Sequence changes in an antibody Fv against an XRE family regulator

The starting design was an antibody Fv modelled against a bacterial XRE family transcriptional regulator. All structures and binding effects were computed, and none was measured.

Target: MRDTDVLYGEDAQALRKKAGLTQTQLAERWGLTRQQIGRYEKTGQTVPPKEADAYRGLVLTVQRNAT

Starting design: VH: EVQLVESGGGLVQPGGSLRLSCAASGFTFSKFNMNWVRQAPGKGLEWVGEIETFLGRDTTHYAESVKGRFTISRDDSKNSLYLQMNSLKTEDTAVYYCARLPLKYFPGMSPEDYEAPWGQGTTVTVSS VL: DIVMTQTPLSLSVTPGQPASISCKSSQSLVDEDGDDFLNWVLQKPGQSPQRLIYEASKRDSGVPDRFSGSGSGTDFTLKISRVEAEDVGVYYCMQDYDFPTFGQGTKLEIK

Binder residues are marked HC (heavy chain) or LC (light chain) and numbered sequentially along each chain. In CDR-H2, HC Phe54 lay against target Trp30, Leu32, Tyr40 and Glu51, while HC Leu55 met target Lys50 and Glu51. CDR-H3 reached target Glu28, Gly31, Leu32 and Gln35. The LC loops covered target Arg34 and Gln35, and acidic side chains of the binder paired with target Arg16, Lys17, Arg39 and Lys42.

Mutant 1. For HC Pro102 to Leu with LC Phe37 to Met, the prediction was that binding went up. HC Leu102 lost the proline's contact with target Gln35, and LC Met37 only grazed target Arg34 and Gln35, where the ring had rested. A new salt bridge from LC Asp31 to target Arg34 may have outweighed these losses. This mutant became the current lead.

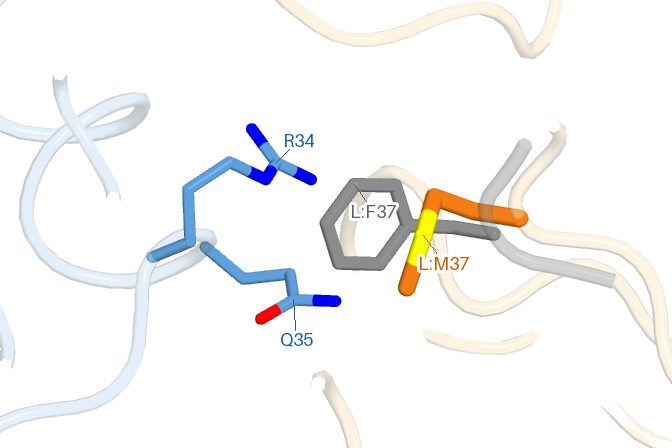
LC Phe37 to Met beside target Arg34 and Gln35, with the old side chain gray, the new one orange and target residues blue. Here and below, any dashes link polar atoms that lie close in one sampled model; the text goes by what most predictions agree on, which may be fewer bonds.

Mutant 2. HC Pro107 to Arg with LC Glu32 to Tyr brought a predicted loss in complex formation. LC Tyr32 lay against target Gln13 and Gln23 but gave up the glutamate's salt bridge to target Arg16 and hydrogen bond to the Gln23 backbone. HC Arg107, replacing a proline that skimmed target Glu28, put positive charge near target Arg29. Either electrostatic cost could explain the result, and neither change was kept.

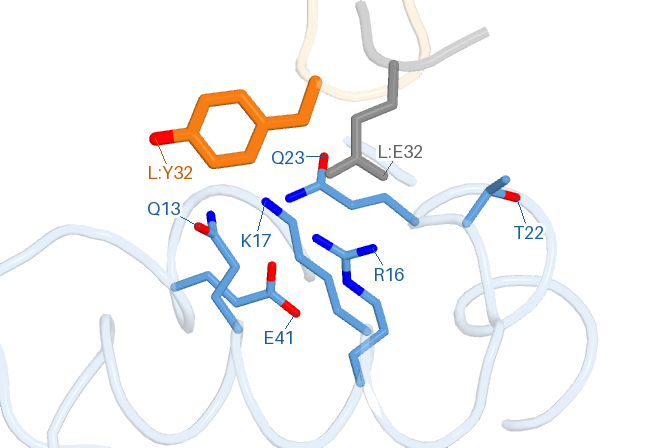
LC Glu32 to Tyr among target Gln13, Arg16, Lys17 and Gln23.

Mutant 3. When the binder carried HC Glu52 to Leu and LC Asp96 to Gln, its computed affinity fell. HC Leu52 added target Leu32 and Thr33 to the existing Gln36 contact, while LC Gln96 lost a backbone hydrogen bond to target Gln35. The binder shifted, forming new hydrogen bonds but separating HC Glu50 from target Arg39 and HC Phe54 from target Tyr40. The lead stood.

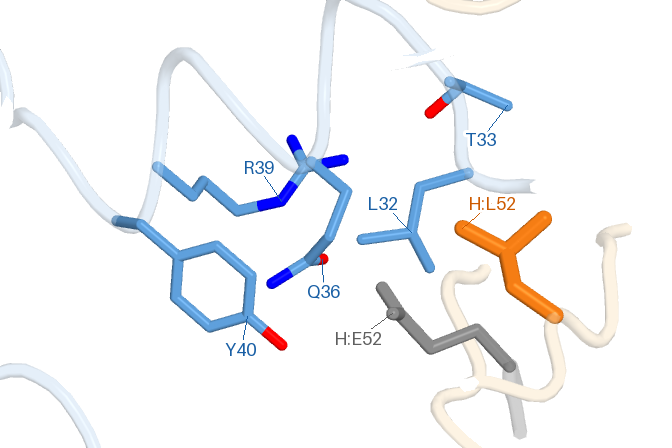
HC Glu52 to Leu near target Leu32, Thr33, Gln36 and Arg39.

Mutant 4. With HC Leu103 to Gly and LC Glu32 to Asp, the binder was predicted to grip about the same. Neither residue at HC position 103 made steady contact. LC Asp32 kept the bonds to target Arg16 and Gln23, suggesting that a shorter acid sufficed, although LC Asp31 lost its bridge to target Arg34. The lead was unchanged.

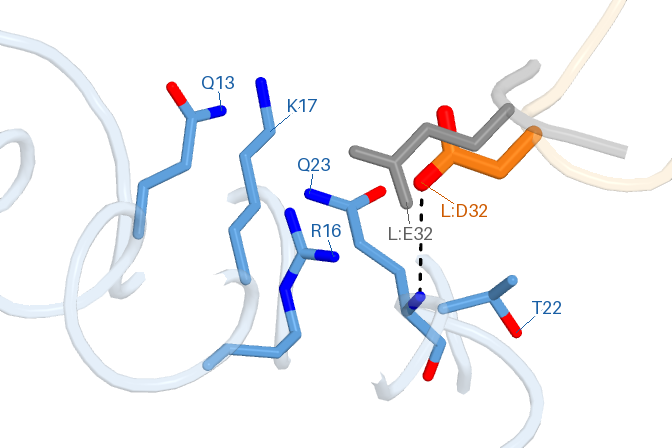
LC Glu32 to Asp beside target Arg16, Lys17 and Gln23.

Mutant 5. Between the current lead and a mutant with LC Glu32 to His and LC Asp98 to Glu, the better predicted binder was the lead, by far. The original acids had bridged to target Arg16, Arg39 and Lys42. Disturbing those pairs may have mattered, but the mutant could not be placed reliably and was dropped.

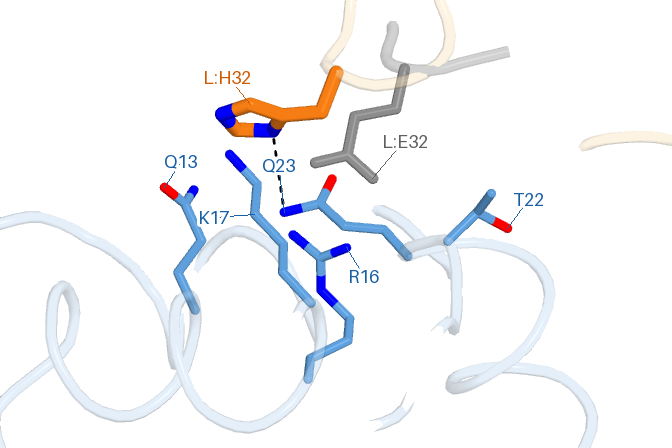
LC Glu32 to His with target Gln13, Arg16 and Gln23.

Mutant 6. With HC Phe106 to Lys and LC Asp96 to Ser in place, the binder underperformed the current lead in prediction. HC Lys106 still lay against target Glu28, and LC Ser96 kept the backbone hydrogen bond to target Gln35. The contacts did not explain the decline, and the pair was set aside.

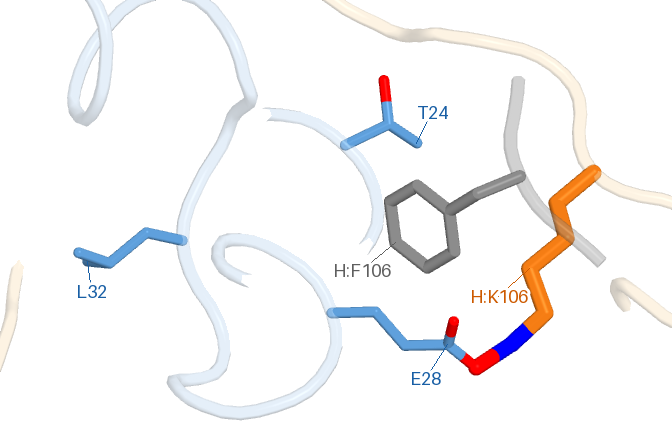
HC Phe106 to Lys near target Thr24, Glu28 and Leu32.

Mutant 7. For LC Tyr97 to Ile, predicted binding was flat. Both residues hydrogen bonded to target Arg34 through their own backbone, which probably made the side chain less important. The lead kept tyrosine.

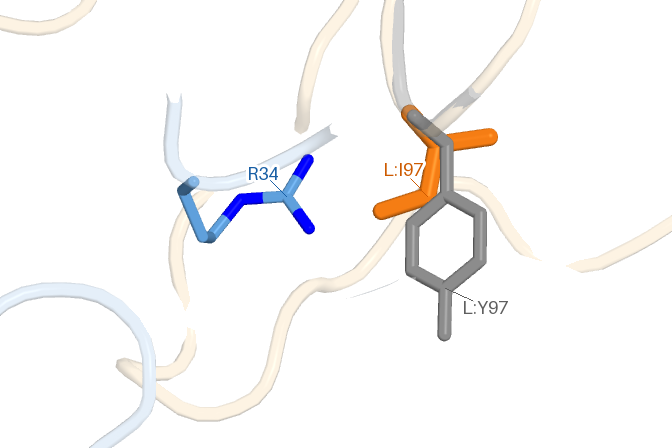
LC Tyr97 to Ile beside target Arg34.

Mutant 8. HC Leu55 to Arg with HC Lys104 to Trp produced a large computed loss in complex formation. The leucine had touched target Lys50 and Glu51, and the lysine target Thr24. No trustworthy pose emerged, so repulsion from target Lys50 and crowding by tryptophan remained conjectures. Both changes were discarded.

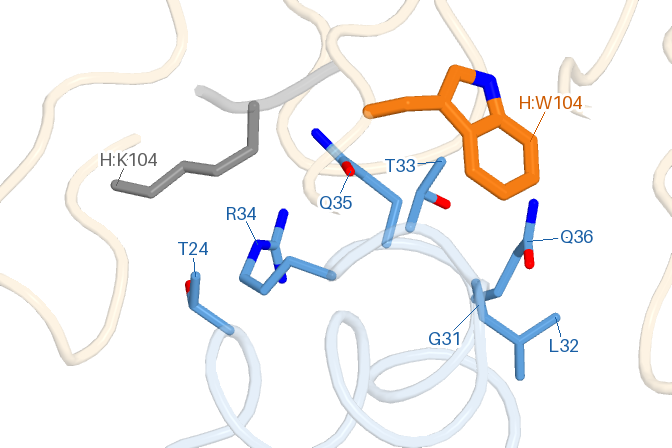
HC Lys104 to Trp, laid onto the earlier design's pose, near target Thr24, Gly31, Leu32 and Thr33.

Mutant 9. Once the binder carried HC Leu103 to Val and HC Lys104 to Gly, its expected affinity fell. HC Val103 brushed target Thr33, where leucine had made no steady contact. HC Gly104 lost the contact with target Thr24 and only skimmed Leu32 and Thr33. Removing that side chain may have cost more than a new hydrogen bond from HC Glu52 to target Tyr40 returned. The lead stood.

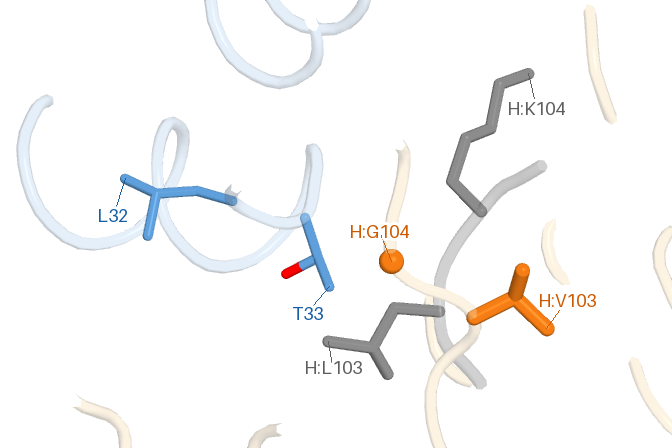
HC Lys104 to Gly and HC Leu103 to Val near target Leu32 and Thr33, with the old binder laid onto the new pose.

Mutant 10. With HC Arg57 to Ser and LC Tyr97 to Leu, the modelled grip was worse. The arginine had bridged to target Glu51, and the tyrosine's backbone had bonded to target Arg34. Without a dependable pose, the cause stayed unresolved. Neither change was kept.

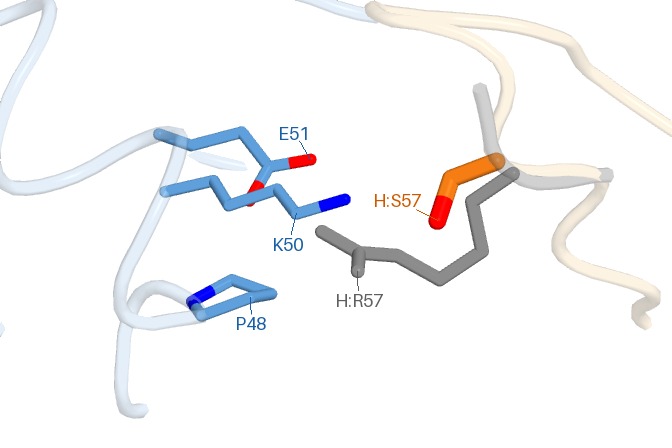
HC Arg57 to Ser with target Pro48, Lys50 and Glu51.

Mutant 11. Of the current lead and the HC Pro107 to Leu mutant, neither was predicted to bind better. Both side chains only grazed target Glu28, consistent with a peripheral position. HC Phe106 lost contact with that glutamate and LC Asp98 lost its bridge to target Arg39, at no evident cost. Proline stayed.

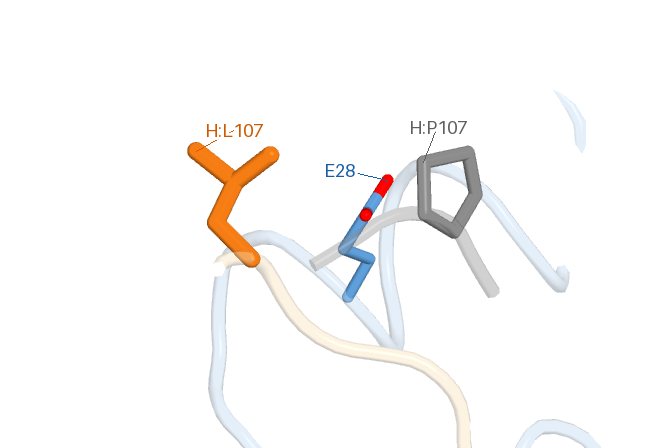
HC Pro107 to Leu near target Glu28, with the old binder laid onto the new pose.

Mutant 12. With LC Asp31 to Ser and LC Met37 to Gln in place, the binder was predicted to outperform the current lead. LC Ser31 gave up the salt bridge to target Arg34, but LC Gln37 lay against that arginine and hydrogen bonded to it, where methionine had hardly reached. An amide plausibly suited this polar patch, though neither change was tested alone. This mutant became the current lead.

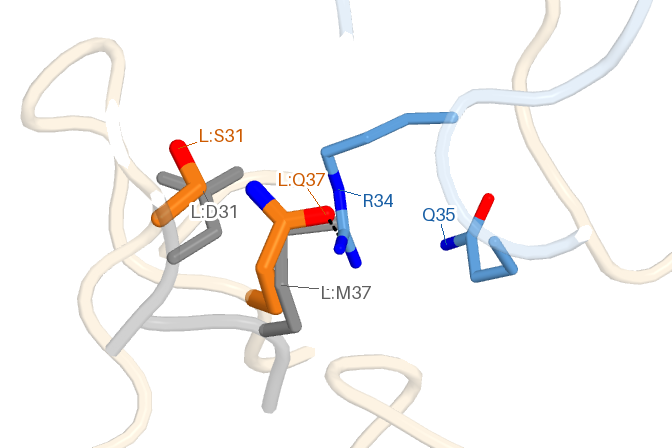
LC Met37 to Gln and LC Asp31 to Ser beside target Arg34 and Gln35.

Mutant 13. For HC Lys104 to Gln, predicted binding went up. Glutamine kept the hydrogen bond to the target Gly31 backbone and the contacts with Leu32 and Thr33. The benefit may have arisen nearby: HC Asn33 gained a hydrogen bond to target Gln36, and HC Glu52 traded contacts with target Leu32 and Thr33 for a salt bridge to Arg39. The change joined the lead.

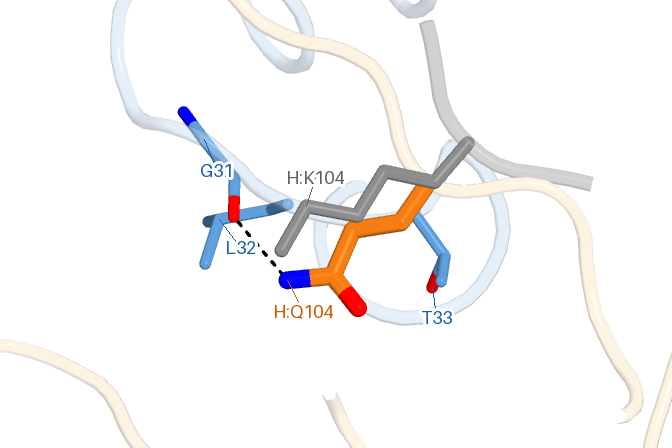
HC Lys104 to Gln beside target Gly31, Leu32 and Thr33.

Mutant 14. HC Asn33 to Tyr with LC Asp98 to Gln meant a large predicted loss in complex formation. HC Tyr33 rested on target Leu32, Thr33 and Gln36 without asparagine's hydrogen bond to Gln36. LC Asp98 had no steady contact in this lead, and its replacement only brushed target Gln35. Exchanging a small polar partner for a bulky ring was a possible cause, though not isolated. The lead stood.

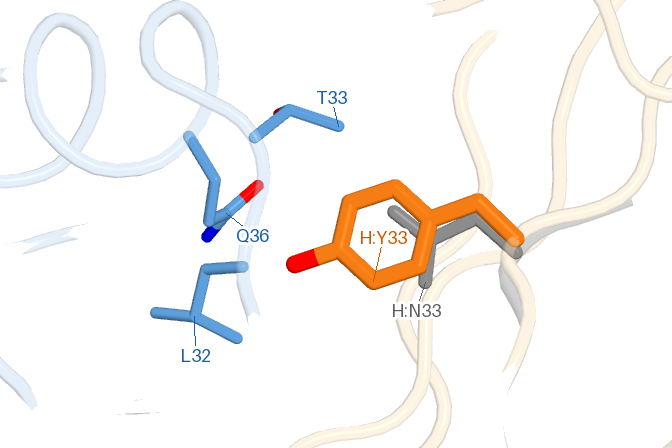
HC Asn33 to Tyr near target Leu32, Thr33 and Gln36.

Mutant 15. When the binder carried HC Leu55 to His, its computed affinity fell sharply. Histidine made a backbone hydrogen bond to target Lys50 but lost leucine's packing against Lys50 and Glu51. Leucine probably fitted the nonpolar stems of those charged side chains better than a polar ring did, and it was retained.

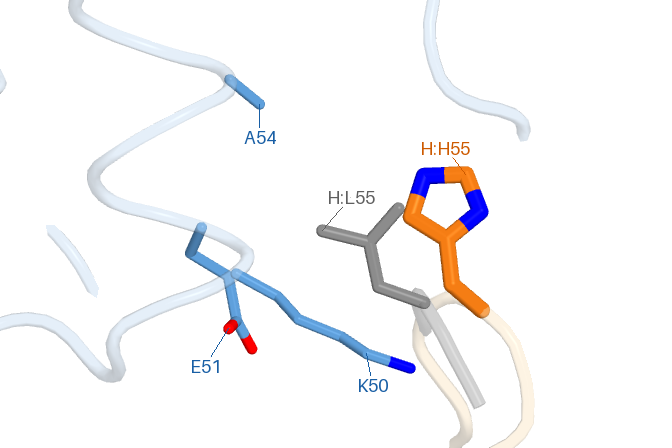
HC Leu55 to His near target Lys50, Glu51 and Ala54.

Mutant 16. With HC Arg57 to Ile, the predicted grip was about the same. Isoleucine gave up both the contact with target Pro48 and the salt bridge to Glu51, and merely grazed Lys50. That bridge apparently contributed little overall, as can happen when water competes for the charges. The lead kept arginine.

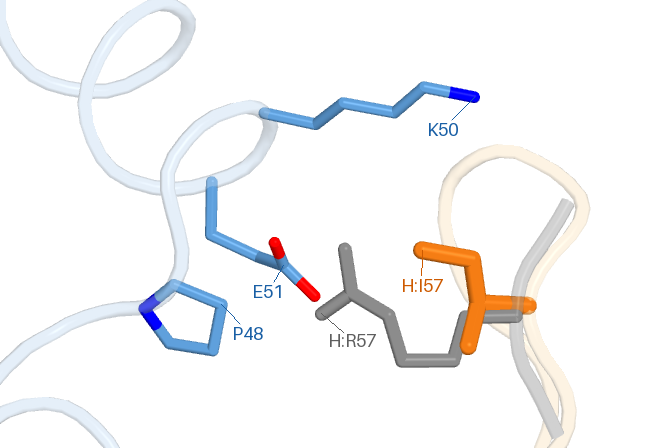
HC Arg57 to Ile near target Pro48, Lys50 and Glu51.

Mutant 17. With HC Gln104 to Leu and LC Ser31 to Thr in place, the binder was predicted to fall far short of the current lead. LC Thr31 touched target Arg34 as serine had. HC Leu104 still met target Leu32 and Thr33 but lost the hydrogen bond to Gly31. The bonds from HC Asn33 to target Gln36 and from HC Tyr105 to target Leu32 also disappeared, suggesting that glutamine had supported a wider network. The pair was discarded.

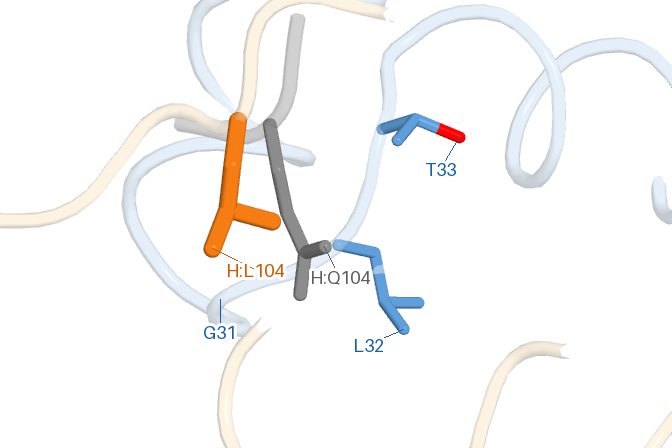
HC Gln104 to Leu beside target Gly31, Leu32 and Thr33.

The best design overall was mutant 13, predicted to bind far better than the start. It carried HC Pro102 to Leu, HC Lys104 to Gln, LC Asp31 to Ser and LC Phe37 to Gln, the last by way of methionine.

Final design: VH: EVQLVESGGGLVQPGGSLRLSCAASGFTFSKFNMNWVRQAPGKGLEWVGEIETFLGRDTTHYAESVKGRFTISRDDSKNSLYLQMNSLKTEDTAVYYCARLLLQYFPGMSPEDYEAPWGQGTTVTVSS VL: DIVMTQTPLSLSVTPGQPASISCKSSQSLVSEDGDDQLNWVLQKPGQSPQRLIYEASKRDSGVPDRFSGSGSGTDFTLKISRVEAEDVGVYYCMQDYDFPTFGQGTKLEIK

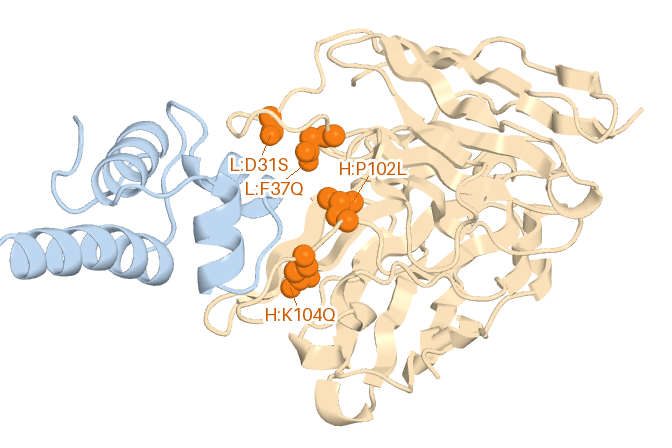
The final complex, with the target pale blue, the binder pale orange and side chains that differ from the start as orange spheres.

Against this target, the predictions favored neutral hydrogen-bonding side chains at the center of the interface: HC Gln104 for the target Gly31 backbone, HC Asn33 for target Gln36, and LC Gln37, accompanied by a small LC Ser31, for target Arg34 and Gln35. Around them, the best design kept an aromatic HC Phe54 against target Trp30, Leu32 and Tyr40, and an aliphatic HC Leu55 against target Lys50 and Glu51. Acids faced the basic patches, with HC Glu50 and Glu52 at target Arg39, and LC Glu32 at target Arg16 and Lys17. Aspartate was also tolerated at LC position 32.

Single changes to HC Ile57, HC Leu107 and LC Ile97 made little predicted difference. The clearest change to avoid was histidine at HC position 55. Paired changes also argued, less directly, against removing the acid at LC position 32 or HC position 52, placing a bulky ring at HC position 33, or putting glycine or a hydrophobic residue at HC position 104.